The target was ribosomal protein L7Ae from Bacillaceae: MTASFLSFLGLAARAGRVKTGDDTVLKEMRKGSLHLVIIASDASPNTQKKFRDKSSYYHVPMLIAKDRDSLGQAIGKHSRVIVGVTDKGFANKLISMLDD

The starting binder was a 121-residue nanobody: EVQLVESGGGLVQPGGSLRLSCAASGRIPSDYIMGWFRQAPGKGRELVASIDIGDGFTYYPDSVEGRFTISRDNAKRMVYLQMNSLRAEDTAVYYCAAVINEDNSKPEFYWGQGTQVTVSS

Computed backbone of the complex, before any changes:
């Protein structure tokens, strides 16, 4: 049994490898500094589509997972709909926790 | 109520080696993350190694990759940090940390008291 997705996301945040917020995450994505974007499952369809289109355009993996309260709490913040991971190692591990 | 106790810190010359130990006690699930952070004077804590106790996945930042190795002994509830080729910039207080998400609410961080590592000629 592996550690939970939220536990590893929390570690990434404590290590300074997480960004959050619409504009901040998009800036990191455009700069090529973002290696994963996580969108809360309870994000609006418009938000999900916006980030799916952006992540596809910039070739950044995207996950839809958990909910805004869980994502926010994991990274030591209030609720968060959009979380970006700026380290490839953390990003790859997080992806593997939700893939087969 | 997880308790973490570090040991193994000390004074070592540049190029030397040191092995840190972290003993974990209390109520600990079978699947969690352990890590080592360090804090140099006037700086924030930075992650230098982590290990997923469940599947053994390890992570290291570039600053220590190839020099530091994290390992575990689940039977003894111990985690180790082998530090080789030490440099003056590795001087810091080293903290063991555990990340535990019991009850699927939110991850909780548990910290030891820290052990001093000094690299000086």
């Amino acid at each position: 049994m592996t550690a939970s997705f939220l536990s590893f996301l929390g570690l990434a945040a404590r290590a300074g490898r997480v960004k959050t917020g619409d504009d901040t995450v998009l800036k990191e994505m455009r700069k090529g500094s973002l290696h994963l974007v996580i969108i809360a499952s309870d994000a609006s369809p418009n938000t999900q589509k916006k980030f799916r289109d952006k992540s596809s355009y910039y070739h950044v993996p995207m996950l839809i997972a958990k909910d805004r309260d869980s994502l926010g709490q994991a990274i030591g913040k209030h609720s968060r709909v959009i979380v970006g991971v700026t380290d490839k190692g953390f990003a790859n591990k997080l992806i593997s926790m939700l893939d087969d | 109520e997880v308790q973490l106790v570090e040991s193994g810190g000390g004074l070592v010359q540049p190029g030397g080696s040191l092995r840190l130990s972290c003993a974990a006690s209390g109520r600990i699930p079978s699947d969690y993350i352990m890590g080592w952070f360090r804090q140099a004077p006037g700086k924030g804590r930075e992650l230098v190694a982590s290990i997923d106790i469940g599947d053994g996945f390890t992570y290291y930042p570039d600053s220590v990759e190839g020099r530091f190795t994290i390992s575990r002994d689940n039977a003894k509830r111990m985690v180790y940090l082998q530090m080789n080729s030490l440099r003056a910039e590795d001087t810091a207080v080293y903290y063991c940390a555990a990340v535990i998400n019991e009850d699927n609410s939110k991850p909780e961080f548990y910290w030891g008291q820290g052990t001093q590592v000094t690299v000086s000629s």

The site centered on a target helix carrying Leu6, Ser7, Phe8, Gly10, Leu11, Arg14 and Ala15, preceded by a short N-terminal tail. Target Asp87, Phe90 and Lys93 lay on one side, facing the nanobody's CDR2 loop, and Gln73 and Ala74 lay on the other, facing CDR3. CDR1 met the tail and the start of the helix, while framework residues Phe37 and Leu47 covered target Leu11.

Every structure and binding outcome here was computed, and none was measured. Each variant was made from the best design so far, called the template. Residues are numbered sequentially along each chain, without an antibody numbering scheme.

## Variant 1: Position 33

Computationally, the binder carrying Ile33Arg bound far less favorably than the template. In CDR1, Ile33 had rested against target Ala3, Ser7 and Phe8, a small and largely nonpolar patch. With arginine, the model could not place the binder reliably. A long, charged side chain was probably hard to accommodate where a compact hydrophobic one had fitted.

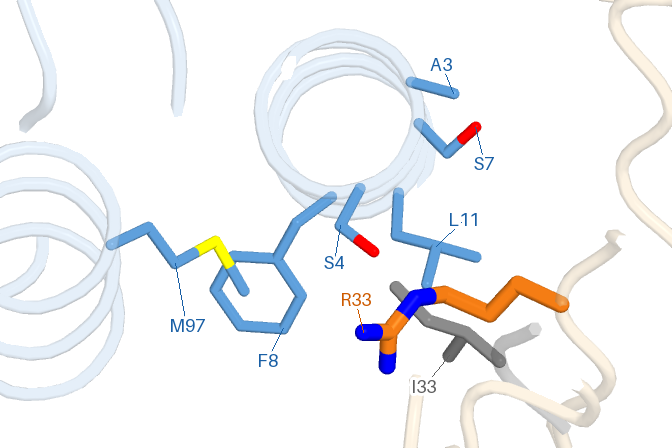
Ile33Arg near target Ala3, Ser7 and Phe8, with the old side chain in gray, the new one in orange and target residues in blue. These views use one predicted model apiece and draw its polar contacts as dashes; the text goes by what most predictions agree on, which may be fewer bonds.

## Variant 2: Positions 54 and 55

Per the model, binding after Gly54Tyr/Asp55Gly stayed about level with the template, which was kept. In CDR2, Gly54 had only grazed target Thr2, and Asp55 had formed a salt bridge with target Lys93. Neither replacement made a lasting contact. The bridge may have been worth little, as is common for ion pairs exposed to water, although the paired edits could have offset each other.

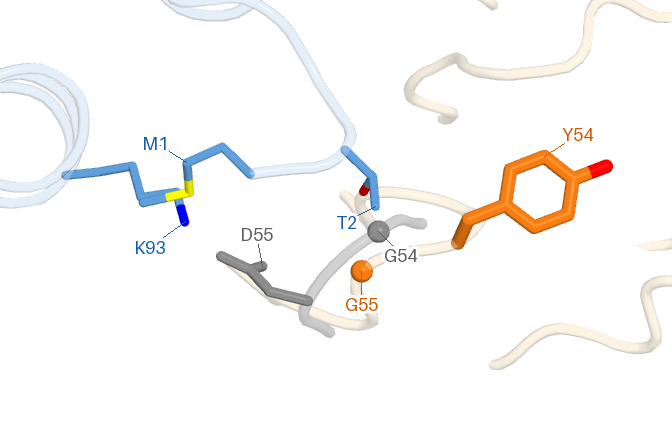
Gly54Tyr/Asp55Gly with target Met1, Thr2 and Lys93.

## Variant 3: Positions 101, 105 and 109

The predicted affinity conferred by Asn101Tyr/Ser105Ala/Phe109Leu trailed the template's by a wide margin. Of these CDR3 residues, Asn101 had brushed target Ser4, Leu6 and Ser7, and Ser105 had brushed target Gln73. Phe109 had lain firmly against target Gly10, Leu11 and Arg14. The variant had no dependable binding geometry. Losing the ring was a plausible cause, but the bulky new tyrosine could also have contributed.

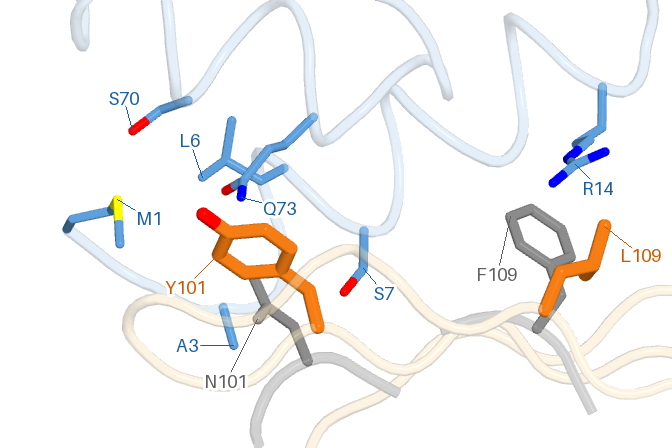
Asn101Tyr and Phe109Leu with target Leu6, Ser7, Arg14 and Gln73.

## Variant 4: Positions 31 and 109

For the Asp31Pro/Phe109Arg variant, the modelled interface bound far worse, and its arrangement was uncertain. Binder Asp31 had touched target Thr2 and Ala3 and hydrogen-bonded to the Ala3 backbone. Proline has no polar side chain and restricts a loop's shape, while arginine at 109 would bring a positive charge close to target Arg14. Either edit could have done the damage.

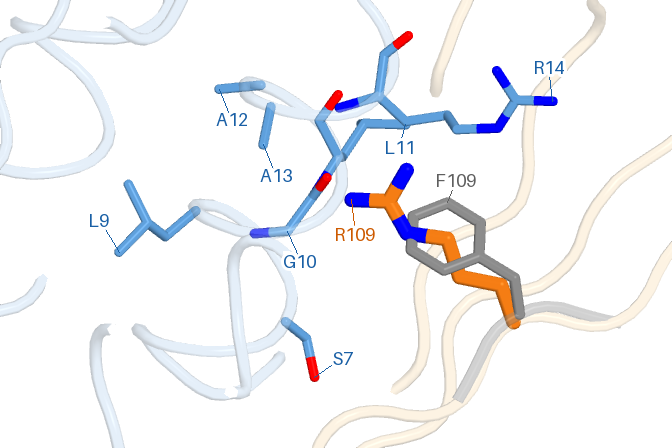
Phe109Arg, laid onto the earlier design's pose, beside target Gly10, Leu11 and Arg14.

## Variant 5: Positions 59, 101 and 107

With Tyr59Lys/Asn101Gln/Pro107Asp, the target was predicted to be held much more weakly. Binder Tyr59 had hydrogen-bonded to target Asp87 and leaned on target Phe90, while Pro107 had nestled against target Leu6, Ser7 and Ala74. Asn101 had made only glancing contact. No trustworthy complex emerged. Putting charges in place of two rings that covered nonpolar surface was a likely problem, though the edits could not be judged separately.

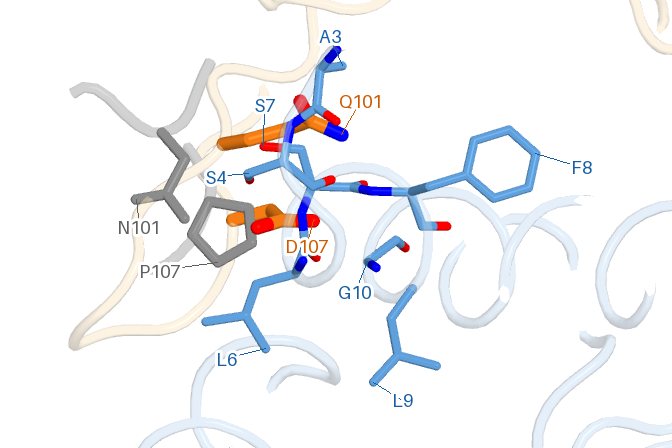
Pro107Asp and Asn101Gln, laid onto the earlier design's pose, near target Ser4, Leu6 and Ser7.

## Variant 6: Positions 57, 59 and 106

In the calculations, the binder carrying Phe57Leu/Tyr59Ser/Lys106Pro compared very poorly with the template. Binder Phe57 had covered target Phe8 and Lys93, next to Tyr59 on target Asp87 and Phe90. Across the site, binder Lys106 had lain against target Gln73. Again the model found no convincing placement. Shrinking both CDR2 aromatics may have removed too much contact surface, and the proline may have distorted CDR3.

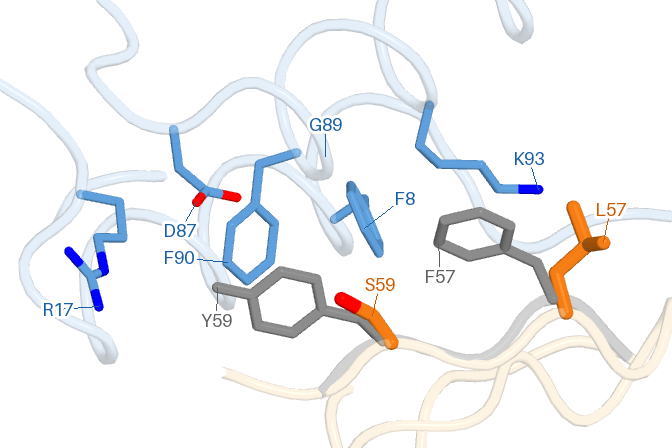
Tyr59Ser and Phe57Leu, laid onto the earlier design's pose, with target Phe8, Asp87, Phe90 and Lys93.

## Variant 7: Positions 50 and 104

Modelled binding moved upward after Ser50Ala/Asn104Asp, and this variant became the template. Binder residue 50 just reached target Leu11 both before and after. In CDR3, Asn104 had had no stable partner, whereas Asp104 formed a salt bridge with target Lys66. Binder Asp52 also gained contact with target Phe8. The new ion pair was an appealing explanation, but neither edit was tested alone.

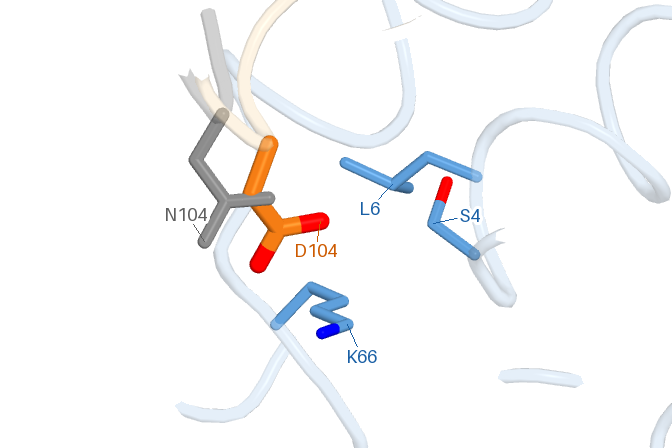
Asn104Asp with target Ser4, Leu6 and Lys66.

## Variant 8: Position 57

The computed affinity with Phe57Asp fell short of the template's. The aspartate made a salt bridge with target Lys93 but gave up the ring's contact with target Phe8. Binder Tyr59 picked up Phe8, while binder Asp52 lost both Phe8 and its own bridge to Lys93, and Leu47 lost target Ala15. The edit seemed to sacrifice aromatic packing merely to change which acid paired with the lysine.

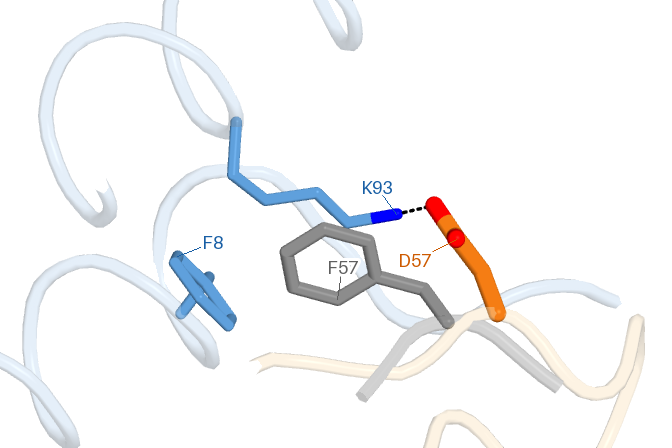
Phe57Asp with target Phe8 and Lys93.

## Variant 9: Position 109

For the Phe109Gln variant, the interface was predicted to bind far worse, with no well-defined position on the target. This single edit isolated the binder's ring at 109. Target Gly10 has no side chain, which leaves room for a broad, flat group to lie against the helix beside Leu11 and Arg14. A flexible, polar glutamine was presumably a poor substitute.

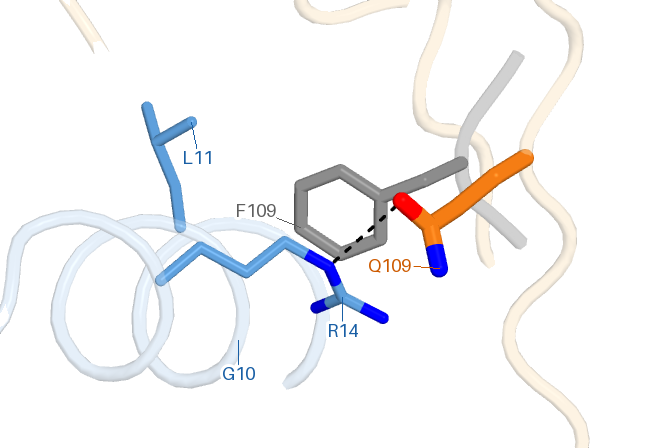
Phe109Gln with target Gly10, Leu11 and Arg14.

## Variant 10: Position 57

With Phe57His, the model expected the target to be held more weakly. Histidine stayed against target Lys93 but no longer covered target Phe8, and a new hydrogen bond from binder Asp104 to target Ser4 did not compensate. Both aspartate and histidine had now lost Phe8, suggesting that this position needed a large nonpolar ring and that a smaller, polar one was not enough.

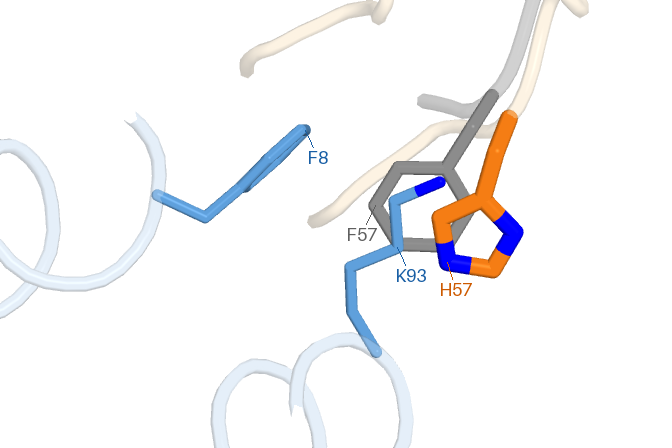
Phe57His with target Phe8 and Lys93.

## Variant 11: Positions 31 and 32

Computationally, the binder carrying Asp31Ile/Tyr32Asn bound comparably to the template, so the edits were not kept. Asp31 had touched target Thr2, whereas Ile31 made no consistent contact. Tyr32 had skimmed target Ala3, and Asn32 sat against it and hydrogen-bonded to target Ser7. Binder Ile33 also reached target Leu11, while Asn101 and Asp104 bonded to target Ser7 and Ser4, respectively. Such hydrogen bonds may add little because they replace bonds to water.

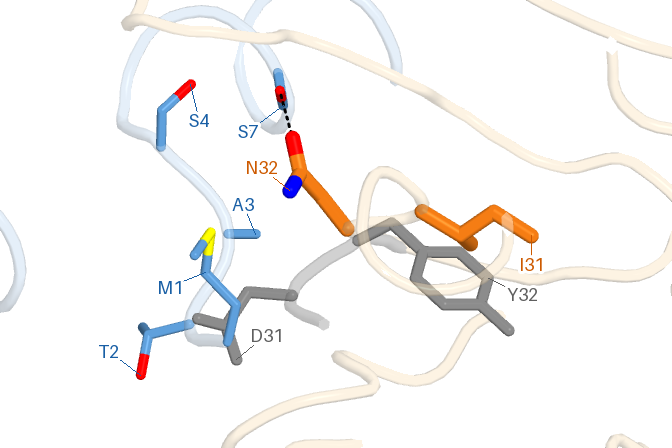
Asp31Ile/Tyr32Asn with target Thr2, Ala3 and Ser7.

## Variant 12: Positions 30, 31 and 55

Per the model, Ser30Gly/Asp31Asn/Asp55Ile moved binding downward. Binder residue 30 lost its faint contact with target Met1, and residue 31 shifted from target Thr2 to Met1. Ile55 found no partner, and both Asp55's and Asp52's salt bridges to target Lys93 disappeared. Binder Ile33 and Val99 gained target Leu11. Leaving the lysine without an acidic partner may have hurt, but the CDR1 edits could not be ruled out.

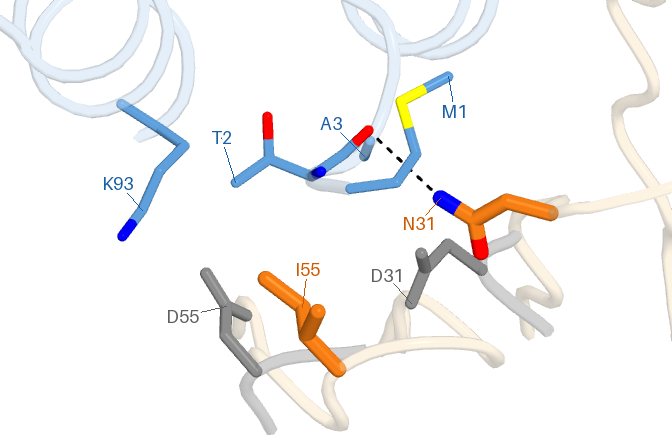
Asp31Asn and Asp55Ile with target Met1, Thr2 and Lys93.

## Variant 13: Positions 55 and 59

The predicted affinity conferred by Asp55Ile/Tyr59Leu trailed that of the template. Ile55 gave up the salt bridge and only brushed target Thr2 and Lys93. Leu59 still met target Gly89 and Phe90 but lost tyrosine's contact and hydrogen bond with target Asp87, and binder Leu47 slipped off target Leu11. Tyrosine probably suited this spot by offering a ring and a hydroxyl together, although Ile55 may have shared the blame.

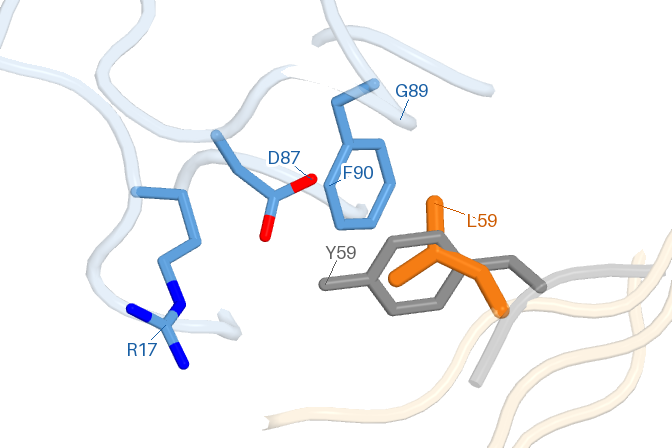
Tyr59Leu with target Asp87, Gly89 and Phe90.

## Variant 14: Positions 50, 52 and 106

For the Ala50Ser/Asp52Ile/Lys106Ala variant, the modelled interface bound better, making it the new template. Residue 50 returned to serine and still grazed target Leu11. Asp52 had touched target Phe8, hydrogen-bonded to the target's Ala3 backbone and paired with its Lys93. Ile52 gave up those polar bonds and lay against Phe8 and Lys93. Ala106 kept the contact with target Gln73, while binder Asp104 lost its bridge to target Lys66.

The prediction thus improved despite lost salt bridges. Isoleucine plausibly suited the Phe8 ring and the lysine's hydrocarbon stem better than an acid had, but the credit belonged to the edits as a set.

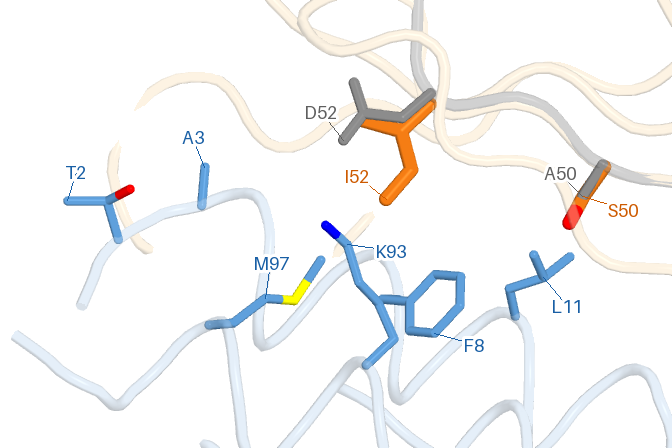
Asp52Ile and Ala50Ser with target Ala3, Phe8, Leu11 and Lys93.

## Variant 15: Position 109

With Phe109Asn, the target was predicted to be held far more weakly. Asparagine kept target Arg14 but lost Gly10 and Leu11. The losses spread: binder Phe37 left target Leu11, Leu47 left target Phe90, and Tyr59 left target Gly89. New contacts from binder Asn101 to target Leu6 and Ser7 did not make up for them. The ring may have helped seat the whole nanobody on the helix.

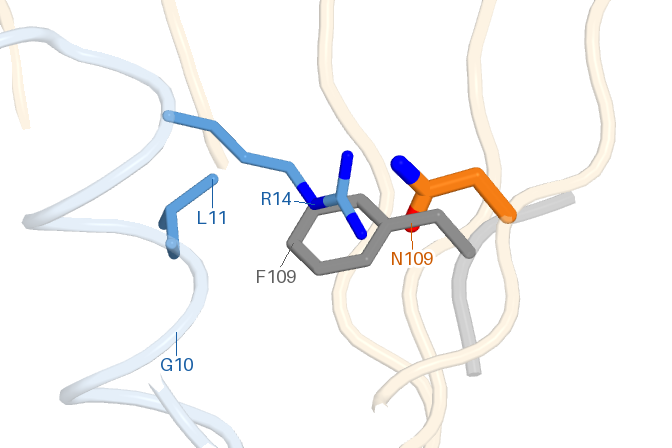
Phe109Asn with target Gly10, Leu11 and Arg14.

## Variant 16: Position 100

In the calculations, the binder carrying Ile100Phe compared favorably with the template and replaced it. Both the old and new CDR3 side chains made only marginal contact with target Ser7. Meanwhile binder Val99 lost Ser7, and Phe109 lost target Leu11. The contacts did not explain the gain, and an effect on the loop's shape was only a possibility.

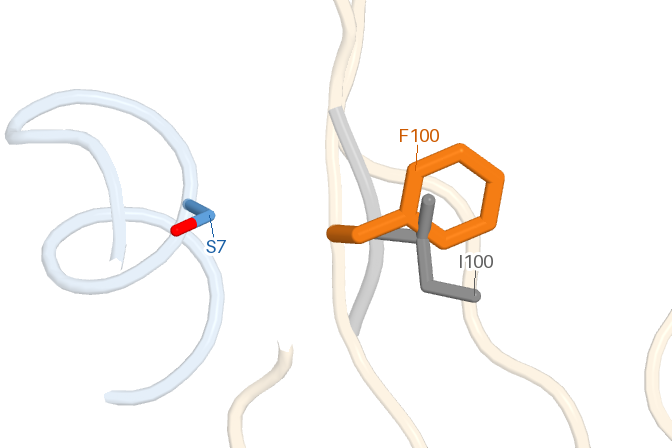
Ile100Phe beside target Ser7.

## Variant 17: Positions 54 and 109

Modelled binding dropped sharply after Gly54Asn/Phe109Asn. Binder Gly54 had skimmed target Met1 and Thr2, and Asn54 made no lasting contact. Asn109 stayed against target Arg14, as Phe109 had, and added a hydrogen bond to it. Binder Asp31 gained target Ala3 and Val99 regained target Ser7, while Ser30 lost its bond to target Met1 and Ile52 lost contact with Ala3. These exchanges did not account for so large a fall, but it matched the earlier result for Phe109Asn alone.

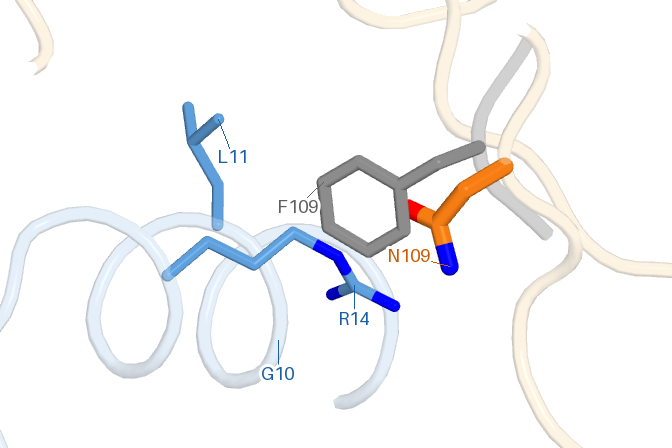
Phe109Asn alongside target Gly10, Leu11 and Arg14.

## What the predictions favored

The best design was variant 16, which carried Asp52Ile/Ile100Phe/Asn104Asp/Lys106Ala relative to the start. It was predicted to bind far better than the starting nanobody, with a confidently modelled interface.

Its sequence was: EVQLVESGGGLVQPGGSLRLSCAASGRIPSDYIMGWFRQAPGKGRELVASIIIGDGFTYYPDSVEGRFTISRDNAKRMVYLQMNSLRAEDTAVYYCAAVFNEDDSAPEFYWGQGTQVTVSS

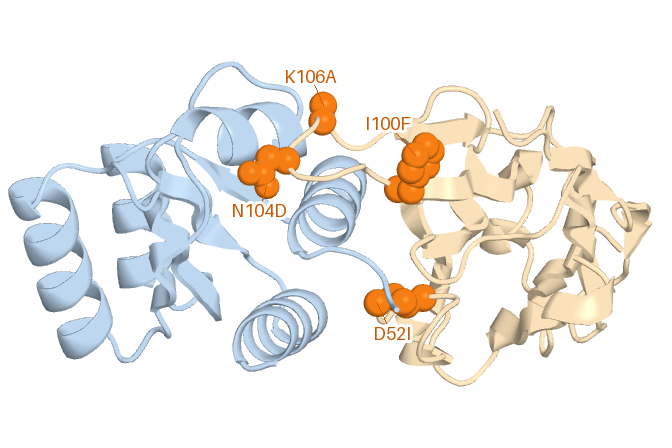
The final complex, with the target in pale blue, the binder in pale orange and side chains that differ from the start as orange spheres.

The predictions favored nonpolar cover along the target's first helix. Binder Ile33, Ile52 and Phe57 surrounded target Phe8, framework Phe37 and Leu47 covered target Leu11, and Phe109 lay against target Arg14. Single edits gave the firmest support to a hydrophobic residue at 33 and phenylalanine at 57 and 109. Phenylalanine was also preferred to isoleucine at 100, for unclear reasons.

Combined edits gave weaker support to isoleucine at 52, to tyrosine at 59 against target Asp87 and Phe90, and to proline at 107 against target Ser7 and Ala74. Alanine sufficed at 106.

Charge pairing was a less reliable guide. Binder Asp55 kept its bridge to target Lys93, though one variant did about as well without it. Asp104 ended up against target Leu6 and Ser70, near the like charge of target Asp67. Above all, the predictions argued against putting charged or polar side chains at 33, 57 or 109, even when they offered a new salt bridge or hydrogen bond.